# Mutating a minibinder against TssL

The target is the long form of the type VI secretion system protein TssL from an unclassified Pseudoalteromonas, or possibly one domain of it.

Target sequence: MVVKKSNDRIRISIKSESLFNQGNSQLLPSFQPILEKLALSLEGTKGRILITGHTDDTPISTDRYPSNWHLSLARATQVANSMAKSTNLSGRLWPEGKGAAEPIASNSDSASRSLNRRIEIDLLF

Starting binder: MKNLSEEKKKELYEQAYKEILEKEGLSVFGHLKFSDVMAEFAAEEGLKPEMIEKLEKAVEKFKKEKEPVLVAMFSFLLKVFKRLRELAKEA

This is the structural model for those sequences.
Amino acid sequence: MVVKKSNDRIRISIKSESLFNQGNSQLLPSFQPILEKLALSLEGTKGRILITGHTDDTPISTDRYPSNWHLSLARATQVANSMAKSTNLSGRLWPEGKGAAEPIASNSDSASRSLNRRIEIDLLF
Amino acid sequence: MKNLSEEKKKELYEQAYKEILEKEGLSVFGHLKFSDVMAEFAAEEGLKPEMIEKLEKAVEKFKKEKEPVLVAMFSFLLKVFKRLRELAKEA
């Protein structure tokens, strides 16, 4: 989990392997307490909370997820739903999927592709 | 057939999104909001020939798996994409 602050937001980045099994959007039980603690810490803040799913450029098309975009959106939605359940964040949580459209590293090798498989949680000022 | 510019595709998606949002109400998404930041990308996915059938299958799969949030999300997207395709034929 990496936290960065910029002029317009605080960004929390989480590798997808910490949150989900490969090709799935169900949250791993081991990470649910961490998301709950994060969601509780955000209750004292104001503003939109953007939750963005990202994949690497490996194309997917499965019965559940017709594309990388659908998987990334489903993942962001599940994170948002989990964060809403025990908090007052309702109405502030905005899930979105970006598929492979916004890489932060090259898709040319395994280590760089792993960096692209991520969830970003942004508190917007 | 579908010689629409990326700007026009985005416009039609945003129109379809607004129409379905107004018709359905947001009670199912009352605590969640859809971002419209990816309108161009969503429009491209929604206009793919096989997307309606794929989404119908995905919705049925999530129903069997007892995933009501994903059912609601993908059912909403399905309605938006059906409307998008209607608008694209009329454009």
């Amino acid at each position: 989990m990496v936290v960065k602050k910029s002029n317009d937001r605080i960004r929390i980045s989480i590798k997808s392997e910490s949150l989900f099994n490969q090709g799935n959007s169900q949250l791993l039980p081991s990470f649910q307490p961490i998301l709950e603690k994060l969601a509780l810490s955000l209750e004292g803040t104001k503003g939109r909370i953007l939750i963005t799913g990202h994949t690497d450029d490996t194309p997917i098309s499965t019965d559940r997820y017709p594309s990388n975009w659908h998987l990334s959106l489903a993942r962001a939605t599940q994170v948002a739903n989990s964060m809403a359940k025990s908090t007052n964040l309702s109405g502030r949580l905005w899930p979105e999927g970006k598929g492979a459209a916004e890489p932060i590293a090259s898709n040319s090798d395994s280590a760089s592709r792993s960096l692209n498989r991520r969830i970003e949680i942004d508190l917007l000022f | 057939m579908k010689n629409l510019s990326e700007e026009k595709k985005k416009e039609l998606y945003e129109q379809a999104y607004k129409e379905i949002l107004e018709k359905e109400g947001l009670s199912v998404f009352g605590h969640l909001k859809f971002s419209d930041v990816m309108a161009e990308f969503a429009a491209e996915e929604g206009l793919k020939p096989e997307m309606i059938e794929k989404l119908e299958k995905a919705v049925e799969k999530f129903k069997k798996e007892k995933e009501p949030v994903l059912v609601a999300m993908f059912s909403f997207l399905l309605k938006v994409f059906k409307r998008l395709r209607e608008l694209a034929k009329e454009a």

All structures here are computed, and each outcome rests on a score for the predicted interface, with nothing confirmed by experiment.

## Binder helices 3 and 4 and the loop at position 33

The first mutant, Glu65Arg/Leu70Arg, is far inferior to the starting binder by the score. Originally, binder Glu65 forms a salt bridge with target Arg64, and binder Leu70 rests against target Ala74 and Gln78. The mutant cannot be placed reliably. Charge repulsion and a crowded nonpolar contact are both plausible causes. The starting binder remains the working design.

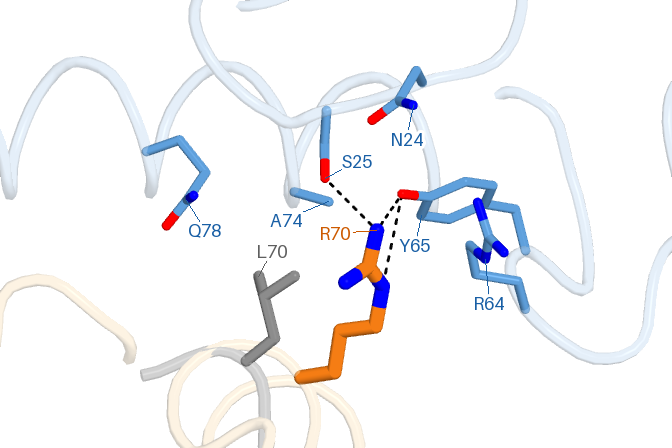
Leu70Arg, with the old side chain in gray, the new one in orange and target residues, including Arg64, Ala74 and Gln78, in blue. Here and below, any dashes link polar atoms that lie close in one sampled model; some don't hold up in repeat predictions, and the text doesn't count them.

Lys33Glu/Phe74Leu scores as inferior. Binder Glu33 gains a salt bridge to target Arg48 but lacks the backbone hydrogen bond that lysine makes with target Leu93. Binder Leu74 only grazes target His70, whereas phenylalanine covers both His70 and Ala74. These losses apparently outweigh the new charge pair.

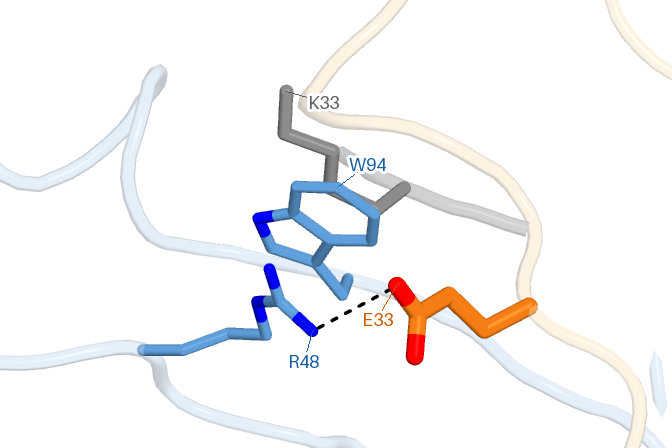
Lys33Glu near target Arg48 and Trp94, with the old binder superposed on the new pose.

Glu6Lys/Lys33Ala is superior by the score and becomes the working design. The backbone hydrogen bond from binder residue 33 moves along the target strand from Leu93 to Pro95. Binder Phe29 gains contacts with target Ala80, Asn81 and Pro95, although binder Met51 loses its packing. Residue 6 of the binder has no steady contact either way, so a resettling of the loop around alanine is the likelier explanation, though the mutations are not separated.

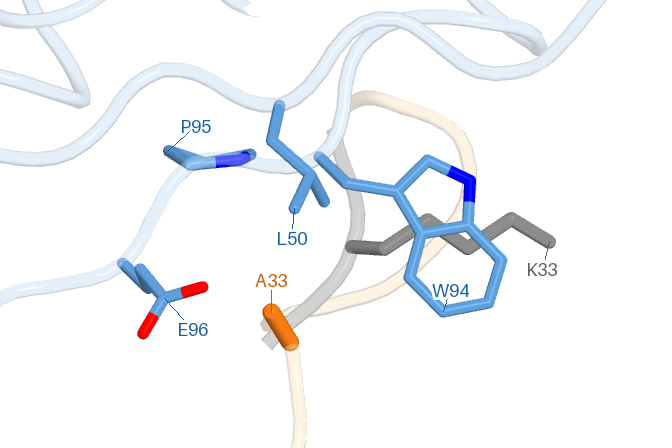
Lys33Ala near target Trp94, Pro95 and Glu96, with the old binder superposed on the new pose.

On its own, Phe29Glu is far inferior. The binder's phenyl ring lies against target Ala80, Asn81, Leu93 and Pro95, and glutamate trades all of this for a hydrogen bond to target Ser90. A carboxylate is costly to strip of water, which probably makes it a poor match for this largely nonpolar patch.

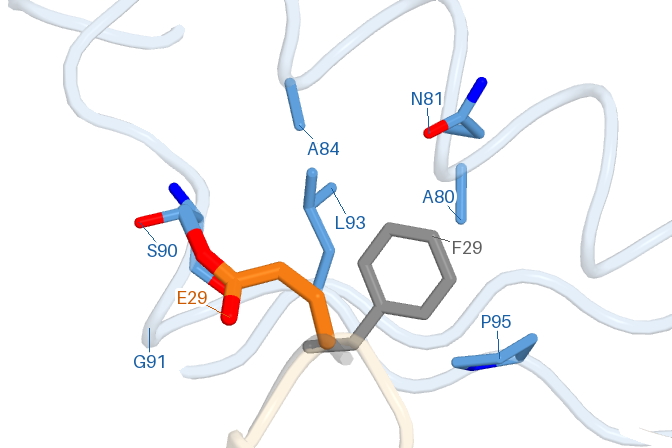
Phe29Glu with target Ala80, Asn81, Ser90, Leu93 and Pro95.

## Binder helix 2 and target Trp69 and Lys98

The score rates Ser35Glu/Val37Trp inferior. Binder Ser35 only brushes target Glu96, and its replacement brings a like charge near that residue while forming a salt bridge with target Lys98. Binder Trp37 keeps valine's contacts with target Lys98 and Ala101 and adds Trp69. Repulsion or the bulk of the indole may cancel these gains.

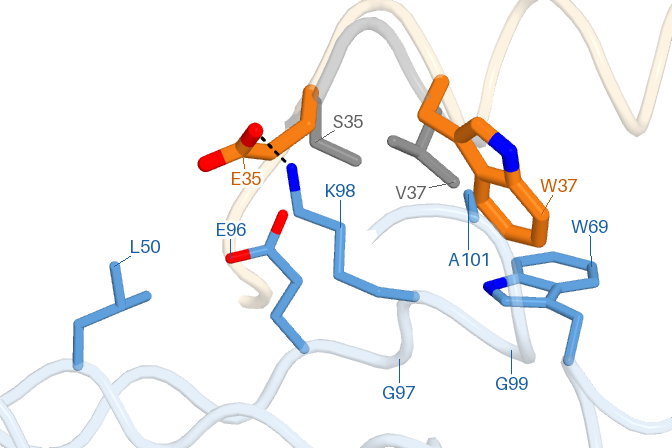
Ser35Glu/Val37Trp with target Trp69, Glu96, Lys98 and Ala101.

Phe41Ile proves far superior by the score and is carried forward. The phenylalanine touches target Ser67, Trp69 and His70, while isoleucine sits against Trp69 and Lys98. Binder Met38, Ala42 and Met51 gain contacts with target Glu96, Trp69 and Pro66, respectively. The smaller, branched side chain seems to let its neighbours settle closer while keeping the site hydrophobic.

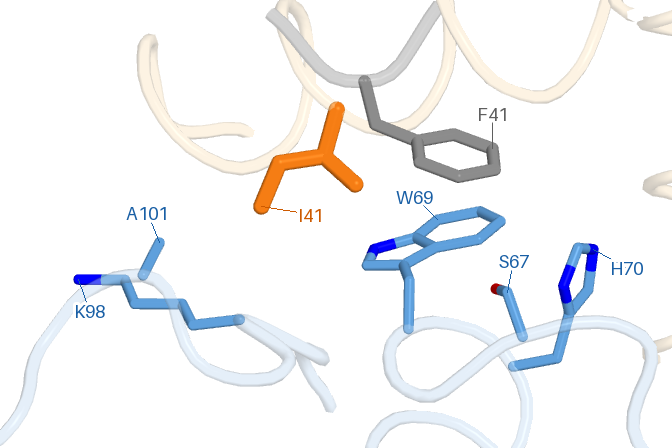
Phe41Ile with target Ser67, Trp69, His70 and Lys98.

## The binder loop facing target Ala80 and Pro95

Against this working design, Phe29Tyr/Ala58Trp is far inferior. Binder Phe29 by now lies on target Thr77, Ala80, Asn81 and Pro95, and binder Ala58 on target Arg64. The added hydroxyl or the much larger indole might not fit, but without a dependable pose for the mutant, neither can be singled out.

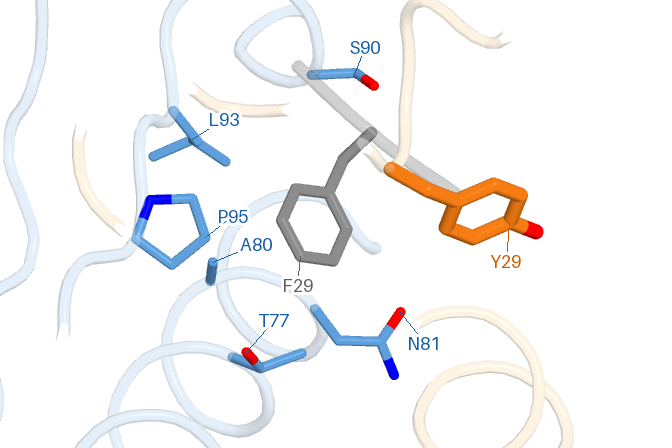
Phe29Tyr overlaid on the earlier pose, near target Thr77, Ala80, Asn81 and Pro95.

Ala33Val/Ile41Tyr also scores as far inferior. Binder Val33 still touches target Trp94 and Glu96 but loses the backbone hydrogen bond to Pro95. Binder Tyr41 keeps target Trp69 and gives up Lys98. This fits a preference for compact side chains at both sites, with the share of each unknown.

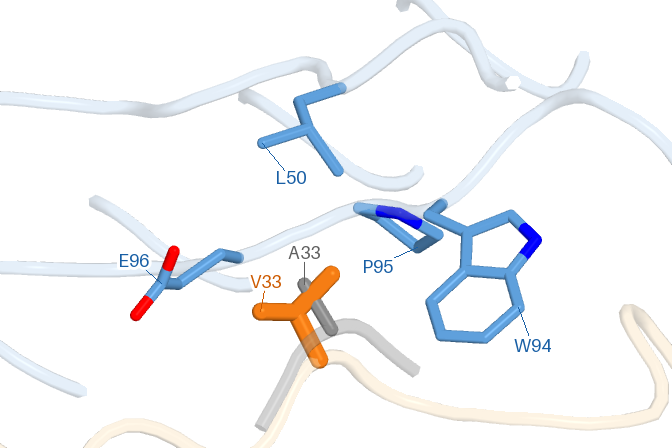
Ala33Val with target Trp94, Pro95 and Glu96.

For Phe29His/Met51Leu, the result is far inferior by the score, and the prediction settles on no clear arrangement. Histidine offers a more polar ring to the patch around target Ala80, while leucine may not reproduce methionine's reach to target Pro66 and His70. Either could be responsible.

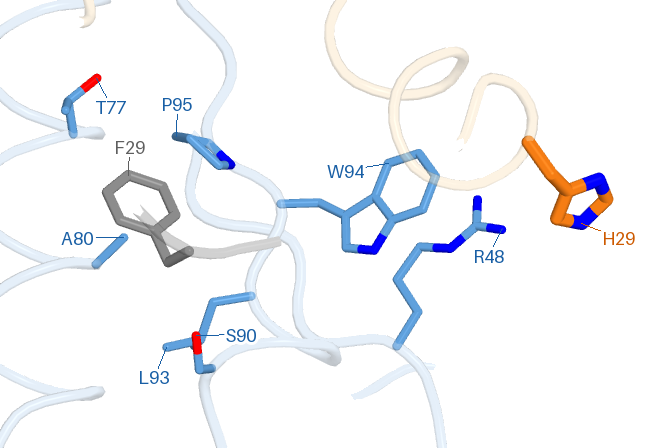
Phe29His overlaid on the earlier pose, near target Thr77, Ala80 and Pro95.

Phe29Met/Leu55Asp is likewise far inferior, with no trustworthy pose. Methionine lacks the flat ring that covers target Ala80 and Pro95. Binder Leu55 only skims target Pro66 and His70, so aspartate there might instead disturb the binder's own helix packing.

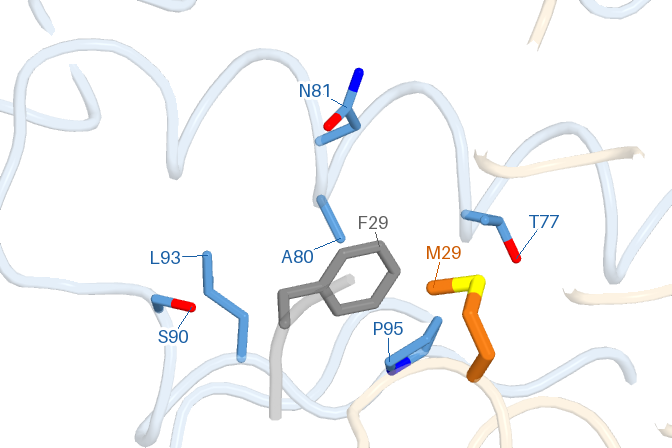
Phe29Met overlaid on the earlier pose, near target Ala80, Asn81 and Pro95.

Phe29Glu, now tried with binder Ile41 in place, is again far inferior by the score. With the ring gone from target Thr77, Ala80, Asn81 and Pro95, the binder this time has no reliable placement at all. As a single mutation, it ties the loss directly to position 29.

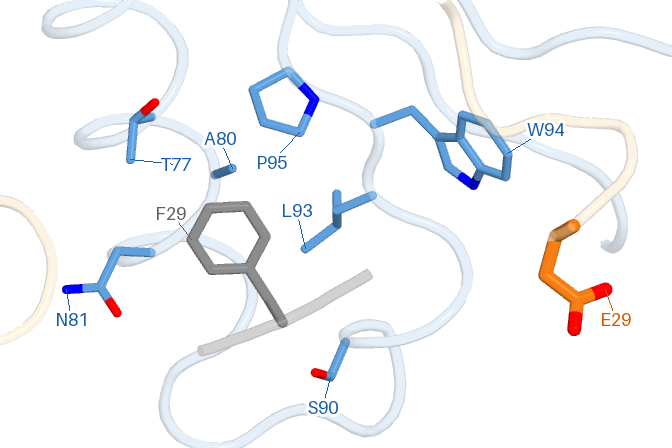
Phe29Glu overlaid on the earlier pose, near target Thr77, Ala80, Asn81 and Pro95.

Phe29Trp/Lys61Glu scores about level with the working design and is not kept. Binder Trp29 retains target Ala80, Asn81 and Pro95, suggesting that another large hydrophobic ring can serve. Binder Glu61 removes lysine's like charge near target Arg64 but hardly reaches that residue or Asp63. A salt bridge appears between binder Lys57 and target Asp63, without net benefit.

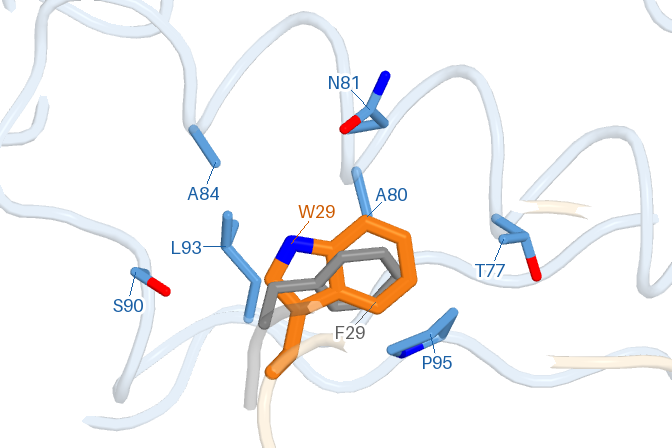
Phe29Trp with target Thr77, Ala80, Asn81 and Pro95.

## Around target Arg64 and His70

Glu65Leu/Phe74Asn leaves the score essentially unchanged, and the working design stays. Binder Leu65 still leans on target Arg64, without the salt bridge. Binder Asn74 makes no steady contact where phenylalanine meets target Tyr65, His70 and Ala74. Binder Met73 picks up target Ala74, but the contacts do not fully explain why the losses cost so little.

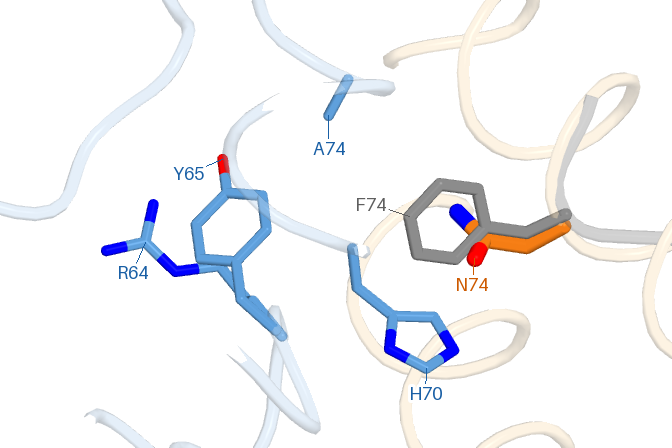
Phe74Asn with target Tyr65, His70 and Ala74.

Lys61Tyr/Phe74Ser comes out far inferior. Binder Tyr61 hydrogen bonds to target Arg64 but drops lysine's contact with Asp63, and binder Ser74 replaces aromatic packing with a hydrogen bond to target His70. Binder Met51 and Ala58 lose their contacts with target His70 and Arg64, respectively. Since the previous mutant tolerates losing the same ring, this wider rearrangement may be what matters.

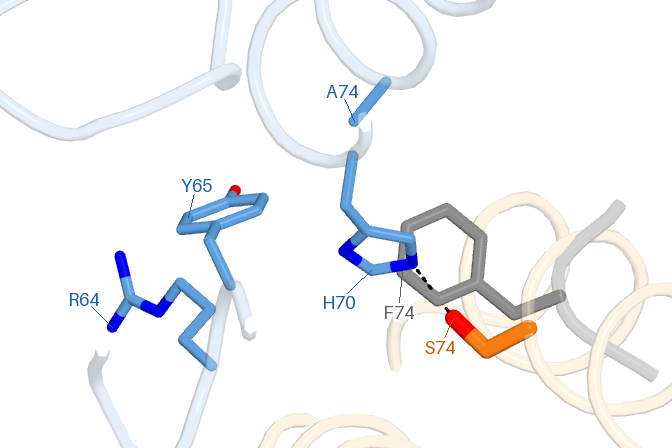
Phe74Ser with target Tyr65, His70 and Ala74.

## The target stretch from Glu96 to Glu102

By the score, Phe34Met/Val37Thr is superior, and both mutations join the working design. Binder Thr37 keeps valine's contact with target Lys98 and adds packing and a hydrogen bond to Glu102. Binder Met34 lightly touches target Glu96, where phenylalanine has no steady partner. Threonine, shaped like valine but carrying a hydroxyl, offers the clearer rationale, though neither mutation is tested alone.

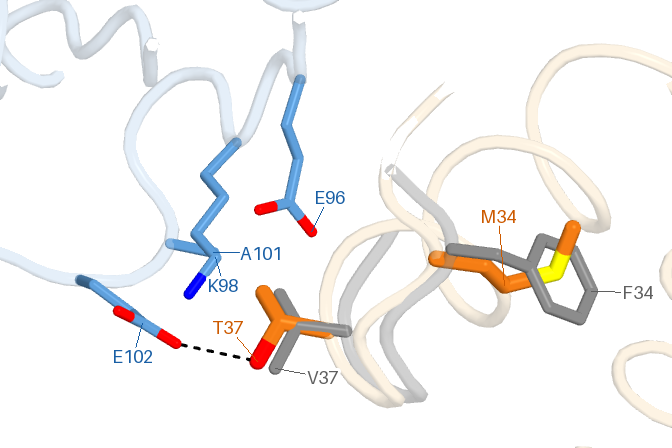
Phe34Met/Val37Thr with target Glu96, Lys98 and Glu102.

Ala33Lys/Glu45Asp is far inferior to that design. Binder Lys33 keeps the backbone bond to target Pro95 and reaches Leu50, while binder Asp45, shorter than glutamate, only grazes target His70. Binder Thr37 loses its hold on target Lys98 and Glu102, so one or both mutations may shift helix 2.

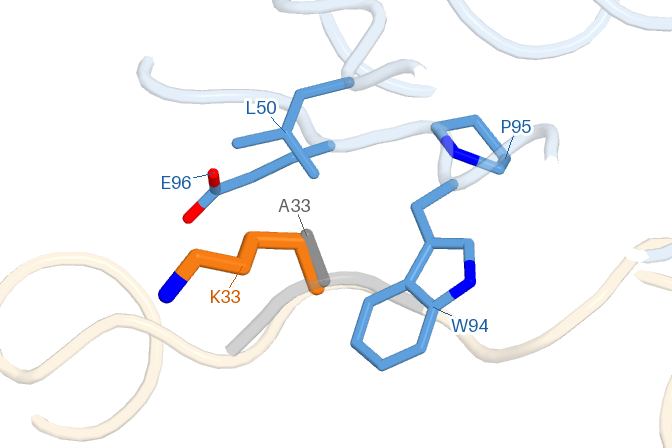
Ala33Lys with target Leu50, Pro95 and Glu96.

## The target helix at Trp69 and His70

Leu32Val/Met38Asn is roughly equivalent by the score and is not adopted. Binder Val32 has only a glancing contact with target Pro95, where leucine sits snugly. Binder Met38 spans target Trp69, Leu73, Glu96 and Gly97, whereas asparagine keeps Glu96 and hydrogen bonds to Trp69. That bond may offset the reduced packing.

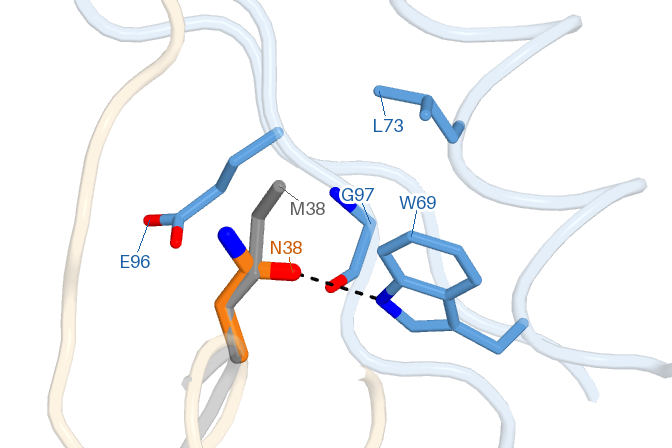
Met38Asn with target Trp69, Leu73, Glu96 and Gly97.

Ala42Asp/Leu55Ser rates as far inferior. Binder Asp42 and Ser55 hydrogen bond to target Trp69 and His70, respectively, replacing alanine's close packing and leucine's light touch. Farther away, binder Ala33 and Ser35 lose their backbone hydrogen bonds to target Pro95 and Glu96. The new polar contacts may come at the expense of the loop's alignment.

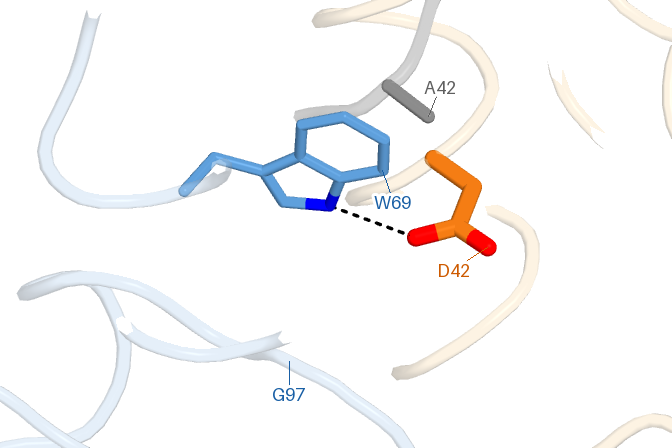
Ala42Asp with target Trp69 and Gly97.

Glu45Asn/Lys61Ile scores on a par with the working design, which is retained. Binder Asn45 touches target His70 as glutamate does, and binder Ile61 keeps lysine's contacts with target Asp63 and Arg64. Binder Lys57 again forms a salt bridge with target Asp63. Neither original charge appears essential in this pairing.

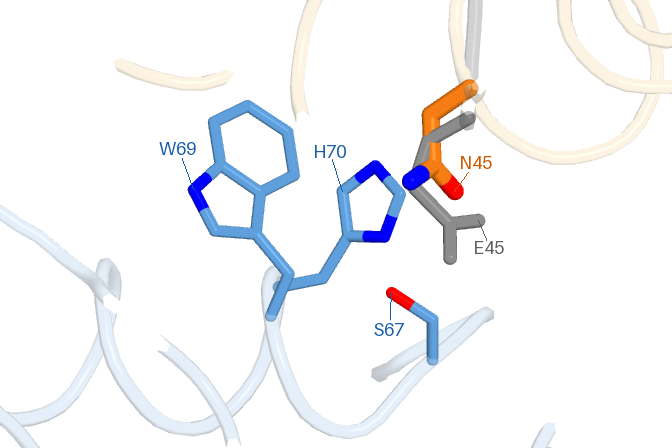
Glu45Asn with target Ser67, Trp69 and His70.

## The whole interface

The best design carries Glu6Lys/Lys33Ala/Phe34Met/Val37Thr/Phe41Ile. It is far superior to the start by the score, and its interface is predicted with confidence.

Final binder: MKNLSKEKKKELYEQAYKEILEKEGLSVFGHLAMSDTMAEIAAEEGLKPEMIEKLEKAVEKFKKEKEPVLVAMFSFLLKVFKRLRELAKEA

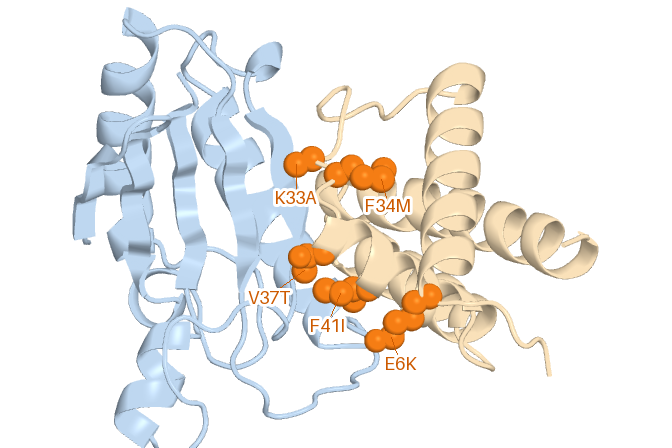
The final complex, with the target in pale blue, the binder in pale orange and side chains that differ from the start as orange spheres.

The predictions favor a large hydrophobic ring at binder position 29, lying over target Ala80, Asn81 and Pro95, and a compact, branched isoleucine at binder position 41, against target Trp69 and Lys98. Single mutations support both sites. Paired mutations point to alanine at binder position 33, its backbone bonded to target Pro95, and threonine at binder position 37, hydrogen bonded to target Glu102.

Binder Met38, Ala42, Leu70, Met73, Leu77 and Phe81 supply a nonpolar face for the target helix that begins at Trp69, although several are never varied. Binder positions 38, 45, 61, 65 and 74 each accept a substitution in some pairing, without improvement.

The clearest thing to avoid in the binder is glutamate at 29. With less certain attribution, the predictions also disfavor larger residues at 33, tyrosine at 41, polar replacements at 42 and 55, and arginines at 65 and 70 together. A new hydrogen bond or salt bridge tends to accompany a better predicted interface only when the existing packing and backbone pairing survive.